A binder for this tail assembly chaperone from Carnobacterium faces a mixed chemical problem. The site combines greasy helical surfaces with charged side chains and polar loops, so a partner must cover hydrocarbon without stranding groups that need water or a hydrogen bond.

The target sequence: MLELNTGSKTFEVKFNLKALMKVNSEFSNIENGKSNDDGASVAYVQLLTGNDKTLVDVIKLCANPKVSESEVEQAIENYVEGNSDNEEAYKEFFNLIIEEFKNSRFFGKKAKDIQAQMTKQKEMILAQDPQTEKSKEKLDSMEYILTLMKQEK

The starting binder, a 93-residue helical miniprotein: MSEKELKKEVKELRDEFKKFLRILKRNLKEFEDKKNDKEISAQIKEVIKEVEKAAKEIEKGNLSFKEIIKSLKQQISKLLSAIFQLLMVWMNS

The predicted pose of the binder on its target:
């Protein structure tokens, strides 16, 4: 359980089913006017790549009770400043959020599913003969992202 | 962190930025050639415009090495997110 403090109030960051629905609504790709319902996977990769806005947005969507964007920002600042002797405090906080994501029975399933899907797709490309320059670029991109997914941070 | 270490990191991040920008542009061209979702194309083009604008600001020389590193990491994150978006759409096709 991750609890944060804005100075005037405290909130929990819960990666529950309700939060998953909100993340899917906010982050899903819209293709030809229809949701791909992949928002958790999109948010996951954005977190893995260090997207600050996604960090704030995901915390806000997972907050109980509800908080504003500025309250999330203040809570993150308070956490980092409370660890002012640690130059890596923000990075470590970021990793705490990613671990809560991965440890959720709801979000963690999405993280495992996208990793498995990318692994399978990578294997399918590798089985093609011959591989084109374009398929090699896709393999390189997939491998980079898969490496981020497998890293413990 | 020494100024020498910061300069080395800036160089490495600039190289990564150029690499991912090239990959994104090629993936966008392939996407436009095979699919005609104009909203996704416009979103990716806006990302490219934003990261190229940030790169120009970095080249003006008004930023410290630490500020350059922070900006490059932000732009690389945007590039990787856009590459993943196109990859997700491609995997679902």
């Amino acid at each position: 359980m991750l609890e944060l403090n804005t100075g005037s109030k405290t909130f929990e960051v819960k990666f529950n089913l309700k939060a998953l629905m909100k993340v899917n609504s906010e982050f899903s790709n819209i293709e030809n006017g229809k949701s791909n319902d992949d928002g958790a996977s999109v948010a996951y990769v954005q977190l893995l790549t260090g997207n600050d806005k996604t960090l704030v947005d995901v915390i806000k969507l997972c907050a109980n009770p509800k908080v504003s964007e500025s309250e999330v920002e203040q809570a993150i600042e308070n956490y980092v400043e409370g660890n002012s002797d640690n130059e890596e405090a923000y990075k470590e906080f970021f990793n705490l959020i990613i671990e809560e994501f991965k440890n959720s029975r709801f979000f963690g399933k999405k993280a495992k599913d996208i990793q498995a899907q990318m692994t399978k797709q990578k294997e399918m490309i590798l089985a093609q003969d011959p591989q084109t320059e374009k398929s090699k670029e896709k393999l390189d991109s997939m491998e980079y992202i898969l490496t981020l997914m497998k890293q413990e941070k | 962190m020494s100024e020498k270490e910061l300069k080395k990191e800036v160089k490495e991040l600039r190289d990564e930025f150029k690499k991912f920008l090239r990959i994104l542009k090629r993936n966008l061209k392939e996407f436009e050639d095979k699919k005609n979702d104009k909203e996704i194309s416009a979103q990716i083009k806006e990302v490219i415009k934003e990261v190229e604008k940030a790169a120009k600001e970095i080249e003006k020389g008004n930023l410290s090495f630490k500020e350059i590193i922070k900006s490059l990491k932000q732009q690389i994150s945007k590039l990787l997110s856009a590459i993943f978006q196109l990859l997700m759409v491609w995997m679902n096709s």

All structures and outcomes here are computed, not measured. Each design is made from the best so far, called the reference, and compared with it. Mutations are always in the binder, and the residues they contact belong to the target.

We begin with Arg26Tyr and Leu87Tyr. Arg26, on the first helix, forms a salt bridge with Glu137; Leu87, on the third, rests on Met142. In the model, the change seems to do next to nothing. Tyr26 trades the salt bridge for packing on Lys134, while Tyr87 keeps Met142 and hydrogen-bonds to Ser141 and the Lys138 backbone. Gains and losses may cancel, and neither mutation is kept.

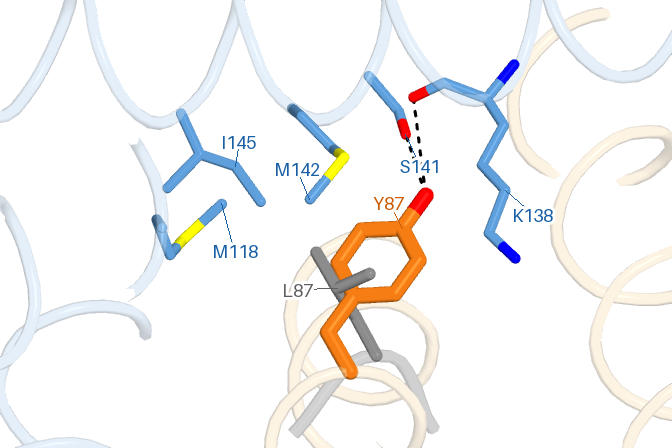
Leu87Tyr near target Lys138, Ser141 and Met142, with the old side chain gray, the new one orange and target residues blue. The close-ups each come from a single predicted structure, whose polar contacts are dashed; the discussion ignores those that don't recur across predictions.

Leu87Phe puts a plain ring in place of the leucine against Met142. This variant is predicted to be less able to bind. Phe87 touches Lys138 and Met142, but the binder's Trp90 loses Lys138 and its Met91 loses Met118. The ring may disturb its neighbors without offering tyrosine's compensating hydrogen bonds.

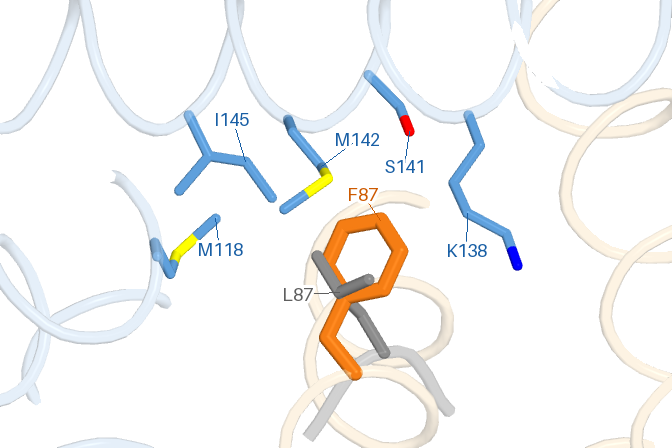
Leu87Phe near target Lys138 and Met142.

Next come Asp37Asn, Ser81Thr and Trp90Glu. Asp37, in a loop, bonds to the Asn32 backbone, Ser81 touches Gln46, and Trp90 covers Ile125, Lys138 and Met142. Carrying these, the modelled complex appears far less stable than the reference. No reliable arrangement emerges. Putting a charge where a large ring covered hydrocarbon is the likeliest cause, though it is not isolated.

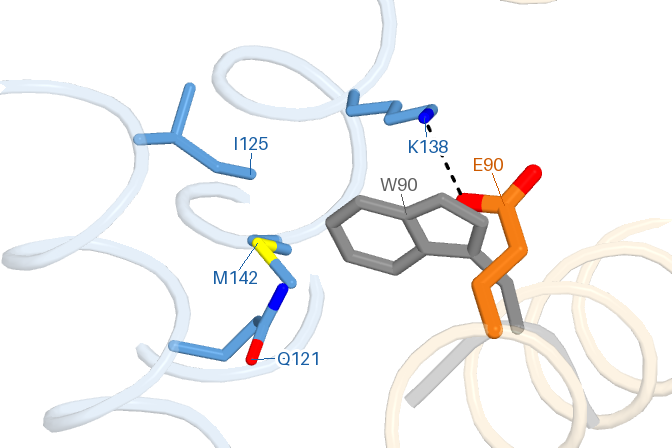
Trp90Glu near target Ile125, Lys138 and Met142.

Arg26His replaces the arginine paired with Glu137. The model reports improved binding, and this design becomes the reference. His26 hydrogen-bonds to Glu137 and packs against it, while the binder's Gln74 gains a bond to the Gly50 backbone. An exposed salt bridge is often worth little, and a shorter, less flexible partner may cost less to hold in place.

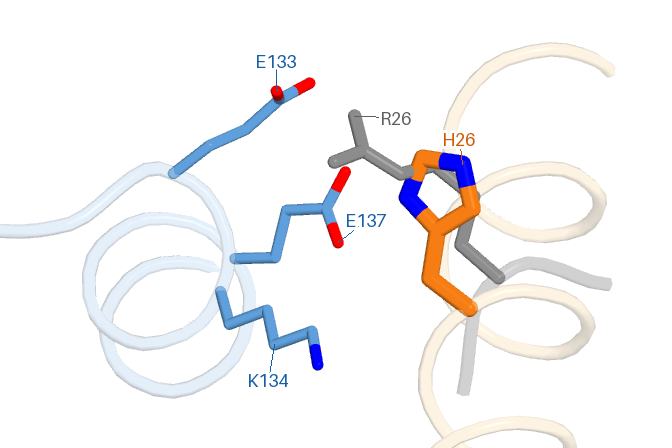
Arg26His near target Lys134 and Glu137.

Gln85Arg and Met88Leu both lie on the third helix, where Gln85 bonds to Asn29 and Met88 touches Asp38 and Ile114. The pair is predicted to strengthen the interaction, and both are carried forward. Leu88 keeps methionine's partners. Arg85 retains Asn29, bonds to the Phe27 backbone and packs on Val42. Arginine's reach plausibly links the target's loop and helix, but the mutations share the credit.

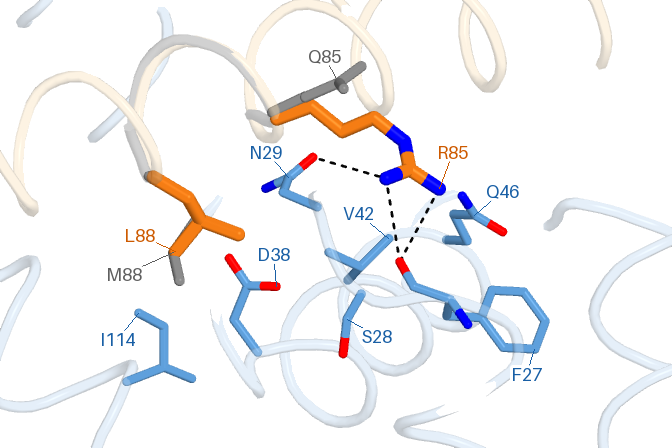
Gln85Arg and Met88Leu near target Phe27, Asn29, Asp38, Val42 and Ile114.

Phe84Tyr is combined with Leu88Met. Phe84 sits in a pocket formed by Ser41, Val42, Val45, Ile114, Met118 and Ile145, and Leu88 touches Asp38 and Ile114. These mutations render the modelled binder much less sticky. Tyr84 occupies the same pocket with no hydrogen bond to the target, and Met88 lacks the Asp38 contact. Burying an unpaired hydroxyl may be the larger cost.

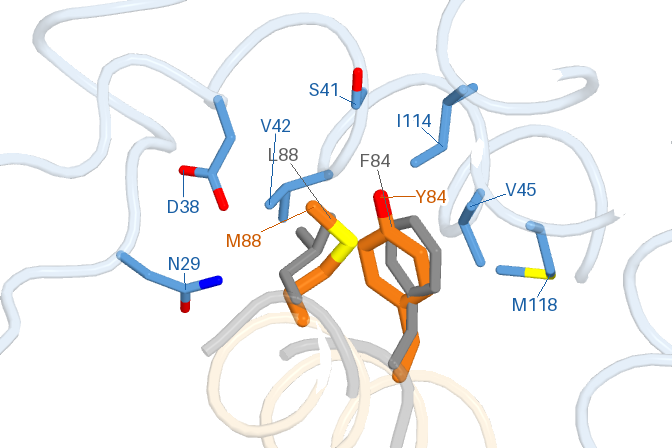
Phe84Tyr and Leu88Met near target Asp38, Val42, Val45, Ile114 and Met118.

Leu88His and Met91Ser alter the leucine beside Ile114 and the methionine lying across Gln117, Met118 and Gln121. The change seems to hurt predicted binding badly. The model cannot place the binder with confidence, perhaps because both replacements remove nonpolar cover near the pocket.

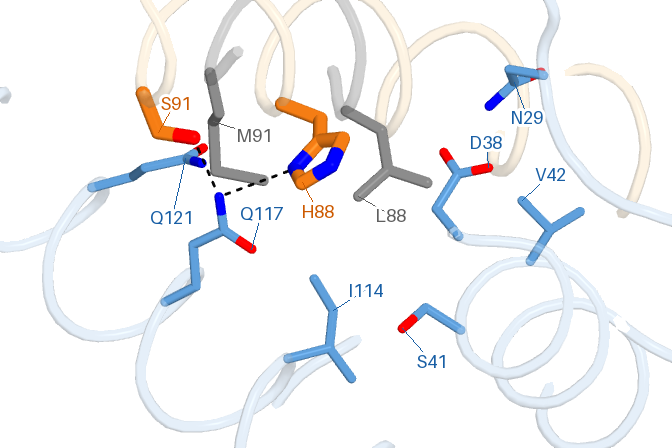
Leu88His and Met91Ser near target Asp38, Ile114, Gln117 and Gln121.

Gln74His accompanies Phe84Tyr in the next design. Gln74 bonds to Asp52 and the backbone of Gly50 and Asp52, while Phe84 fills the pocket. The variant is expected to be far less able to bind. His74 finds no lasting partner, and Tyr84 shifts toward Tyr144, bonding to the Ser141 backbone but leaving Val42, Ile114 and Met118. Both tyrosine designs suggest that the pocket accommodates a hydroxyl poorly, although neither tests it alone.

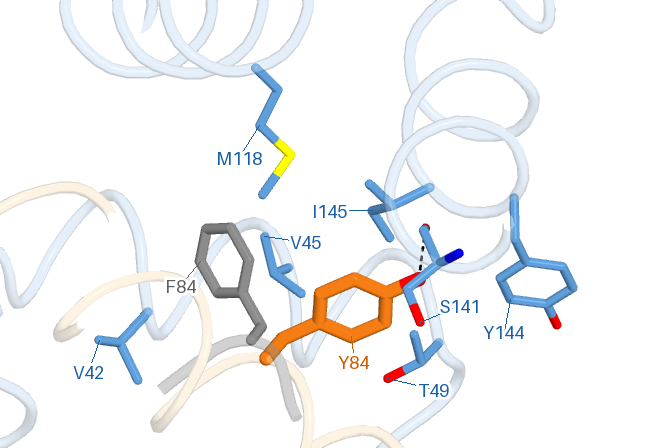
Phe84Tyr near target Val45, Ser141, Tyr144 and Ile145.

Ser81Thr adds a methyl group to a serine that now hydrogen-bonds to Gln46. The computed complex appears about as stable as the reference, which stays. Thr81 still packs on Gln46 without the bond, suggesting that this bond contributes little.

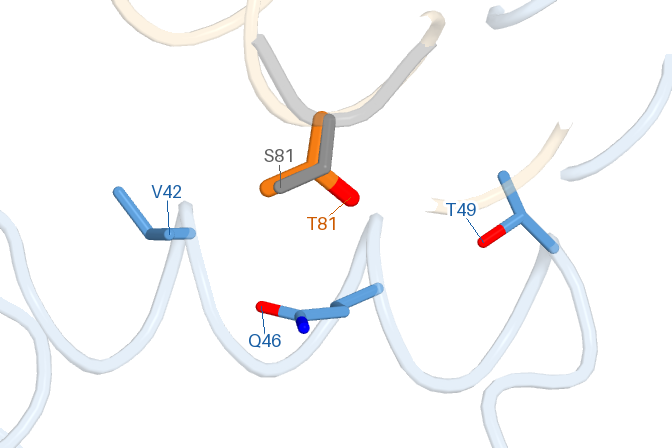
Ser81Thr near target Val42, Gln46 and Thr49.

His26Gln, Glu30Val and Phe84Leu change the partner of Glu137, a salt bridge to Lys138 and the pocket ring. The prediction is severely impaired binding. Gln26 moves to Asp140, Val30 only grazes Glu137, and Leu84 retains just Val45 and Ile145. An underfilled pocket and a lost charge pair could both contribute.

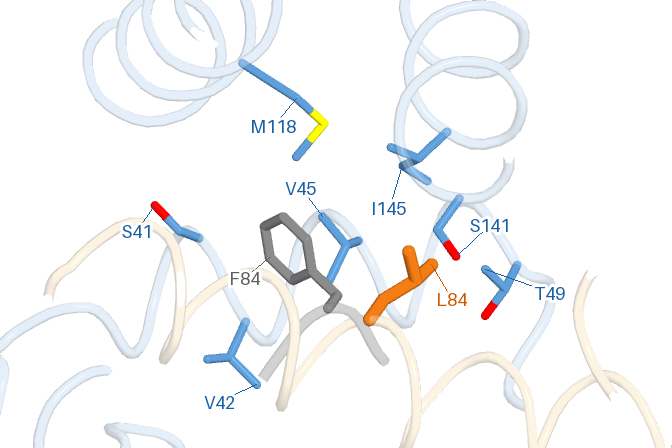
Phe84Leu near target Val42, Val45, Met118 and Ile145.

Another design pairs Phe84Leu, in the pocket, with Glu16Asp, where the glutamate merely brushes Tyr144. This combination greatly weakens the modelled interaction. Asp16 has no steady partner, and Leu84 again reaches only Val45 and Ile145. Since Glu16 touched so little, leucine's smaller size is the more likely explanation.

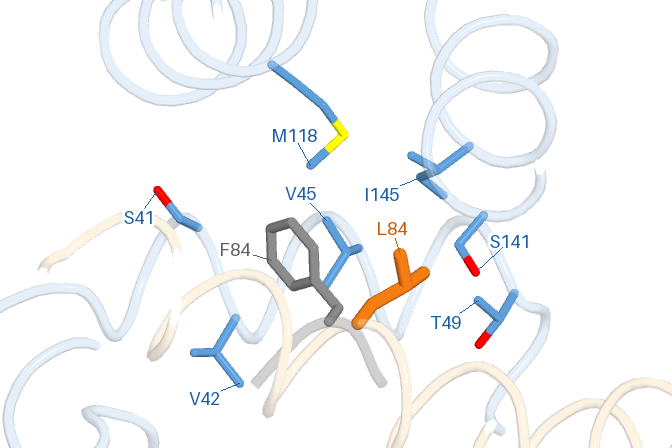
Phe84Leu near target Ser41, Val45, Met118 and Ile145.

Asp37Asn removes the charge from the loop residue bonded to the Asn32 backbone. The binder is predicted to be roughly as sticky as before, and the reference stands. Asn37 only skims Ile30, Glu31 and Asn32, so the bond looks dispensable. With Ser81Thr also tolerated alone, suspicion for the earlier three-mutation loss falls further on Trp90Glu.

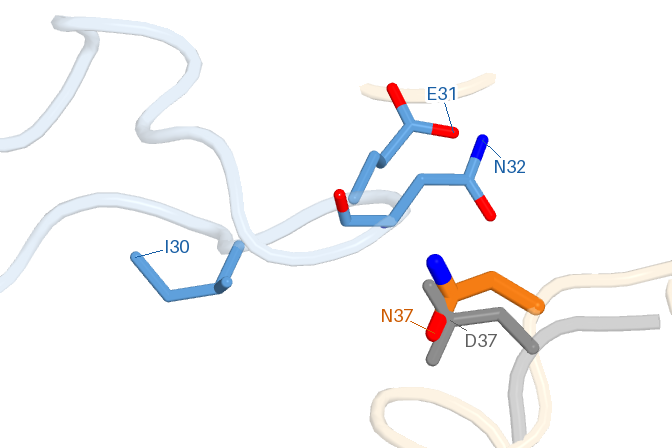
Asp37Asn near target Ile30, Glu31 and Asn32.

Lys35Arg, in the same binder loop, replaces a lysine paired with Glu31. The change seems to make little computed difference and is not kept. Arg35 preserves the salt bridge, so either positive side chain appears adequate.

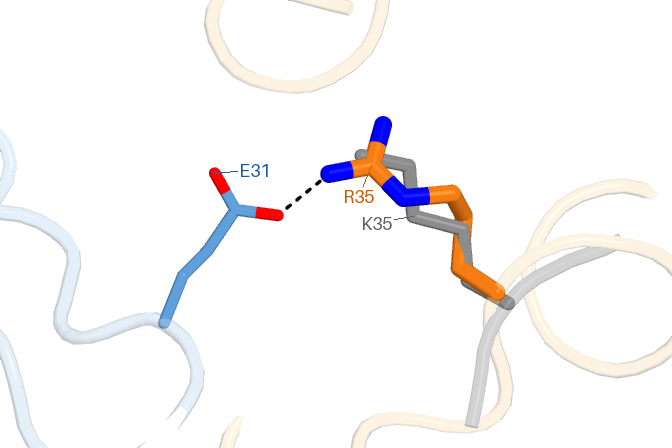
Lys35Arg near target Glu31.

Glu16Ile, Glu30Leu and Arg85Tyr replace the light contact with Tyr144, the salt bridge to Lys138 and the arginine spanning Phe27, Asn29 and Val42. The variant is predicted to be much less able to bind. No trustworthy complex forms, so blame cannot be divided, though the new side chains may be unable to replace the polar links.

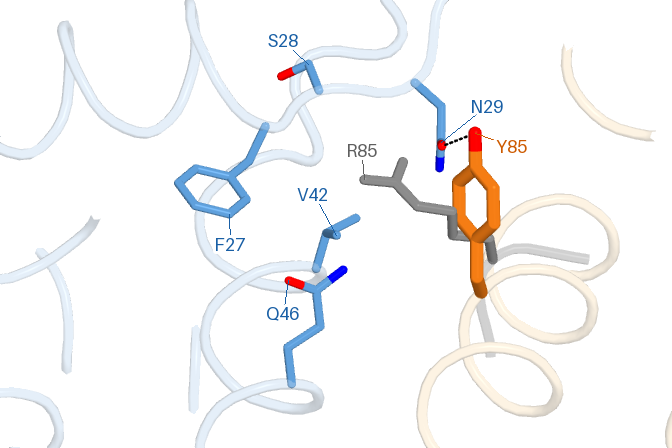
Arg85Tyr near target Phe27, Asn29 and Val42.

Glu30Gln and Arg85Gln swap the partner of Lys138 and the arginine bonded to Phe27 and Asn29 for neutral amides. With these, the modelled complex appears far less stable. Gln30 barely reaches Lys134 and Lys138; Gln85 keeps Asn29 and Val42 but misses the Phe27 backbone. Charge at 30, reach at 85, or both probably matter.

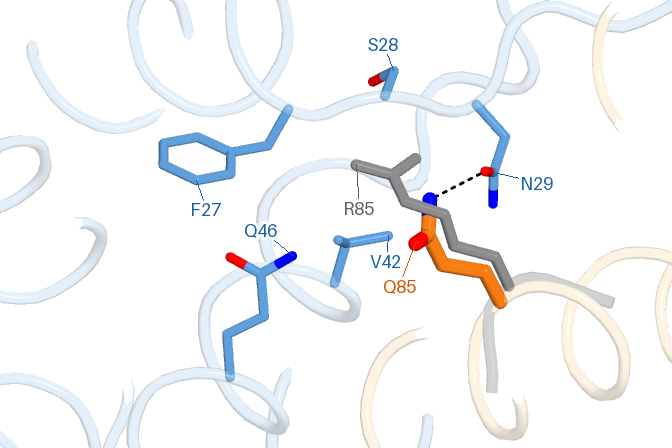
Arg85Gln near target Phe27, Asn29 and Val42.

Phe84Met changes only the ring in the pocket. The model indicates impaired binding. Met84 touches Val45, Ser141 and Ile145 but gives up Ser41, Val42, Ile114 and Met118. Being greasy is apparently not enough: a flexible chain does not span the pocket as the broad ring does.

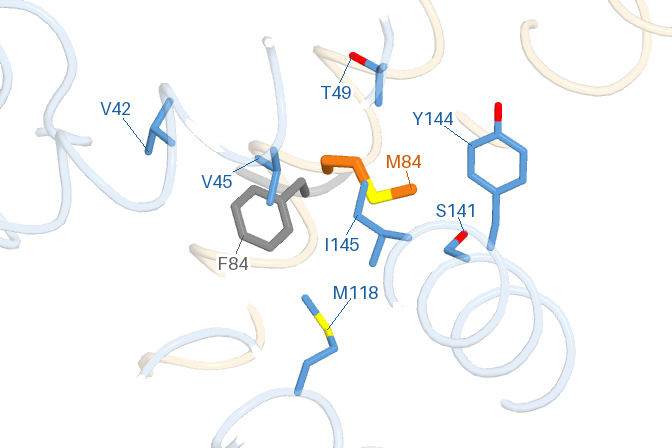
Phe84Met near target Val45, Met118, Ser141 and Ile145.

Lys66Arg, Lys70His and Ser81Thr all fall on the third helix. Neither lysine holds a steady contact, and Ser81 bonds to Gln46. Together they are predicted to strengthen the interaction, giving a new reference. Arg66 remains unengaged, Thr81 packs on Gln46, and His70 hydrogen-bonds to Asp52. Since Ser81Thr alone changed little, the histidine's bond is a plausible source of the gain, though not an isolated one.

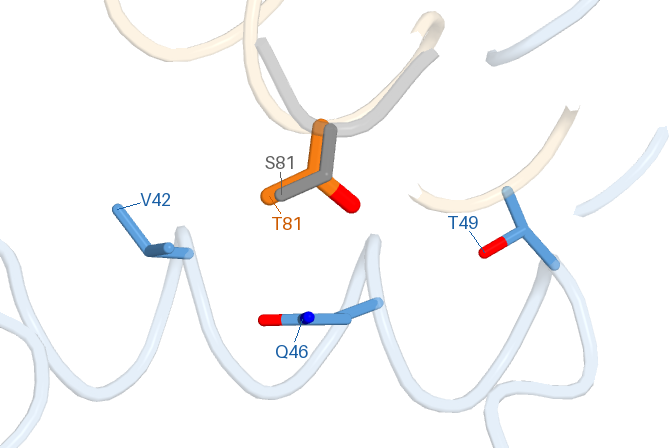
Ser81Thr near target Val42, Gln46 and Thr49.

Glu16Met, Phe20Tyr and Arg22Lys lie on the first helix. Glu16 brushes Tyr144, Phe20 packs against it, and Arg22 now just grazes Glu137. They leave the modelled binder about as sticky as the reference and are not kept. Met16 takes over packing on Tyr144, Tyr20 bonds to Asp140, and Lys22 has no lasting contact. These look like even trades.

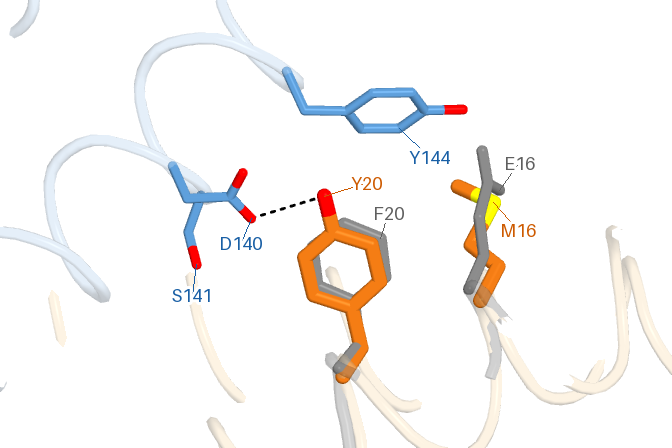
Glu16Met and Phe20Tyr near target Asp140, Ser141 and Tyr144.

The best design overall carries Arg26His, Lys66Arg, Lys70His, Ser81Thr, Gln85Arg and Met88Leu. It has a confidently modelled interface and is predicted to bind far better than the starting binder.

Its sequence: MSEKELKKEVKELRDEFKKFLRILKHNLKEFEDKKNDKEISAQIKEVIKEVEKAAKEIEKGNLSFREIIHSLKQQISKLLTAIFRLLLVWMNS

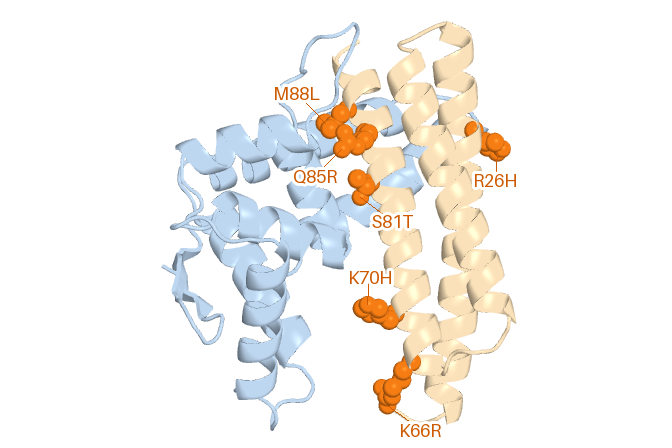
The final complex, with the target pale blue, the binder pale orange and side chains that differ from the start as orange spheres.

The predictions favor a binder built around Phe84, a broad, nonpolar ring in the pocket lined by target Val42, Val45, Ile114, Met118 and Ile145. Around it, they favor hydrophobic side chains on the binder's third helix: leucines at 87 and 88, Trp90 and Met91.

At the rim, the favored designs pair binder His26 with target Glu137, Glu30 with Lys138, His70 and Gln74 with the Asp52 loop, and Arg85 with Phe27 and Asn29, although much of this evidence comes from combined mutations. Binder positions 35, 37 and 81 tolerate conservative swaps. The predictions argue against a smaller or hydroxyl-bearing side chain at 84, phenylalanine at 87, polar replacements at 88, 90 and 91, and removing the charges at 30 and 85 together.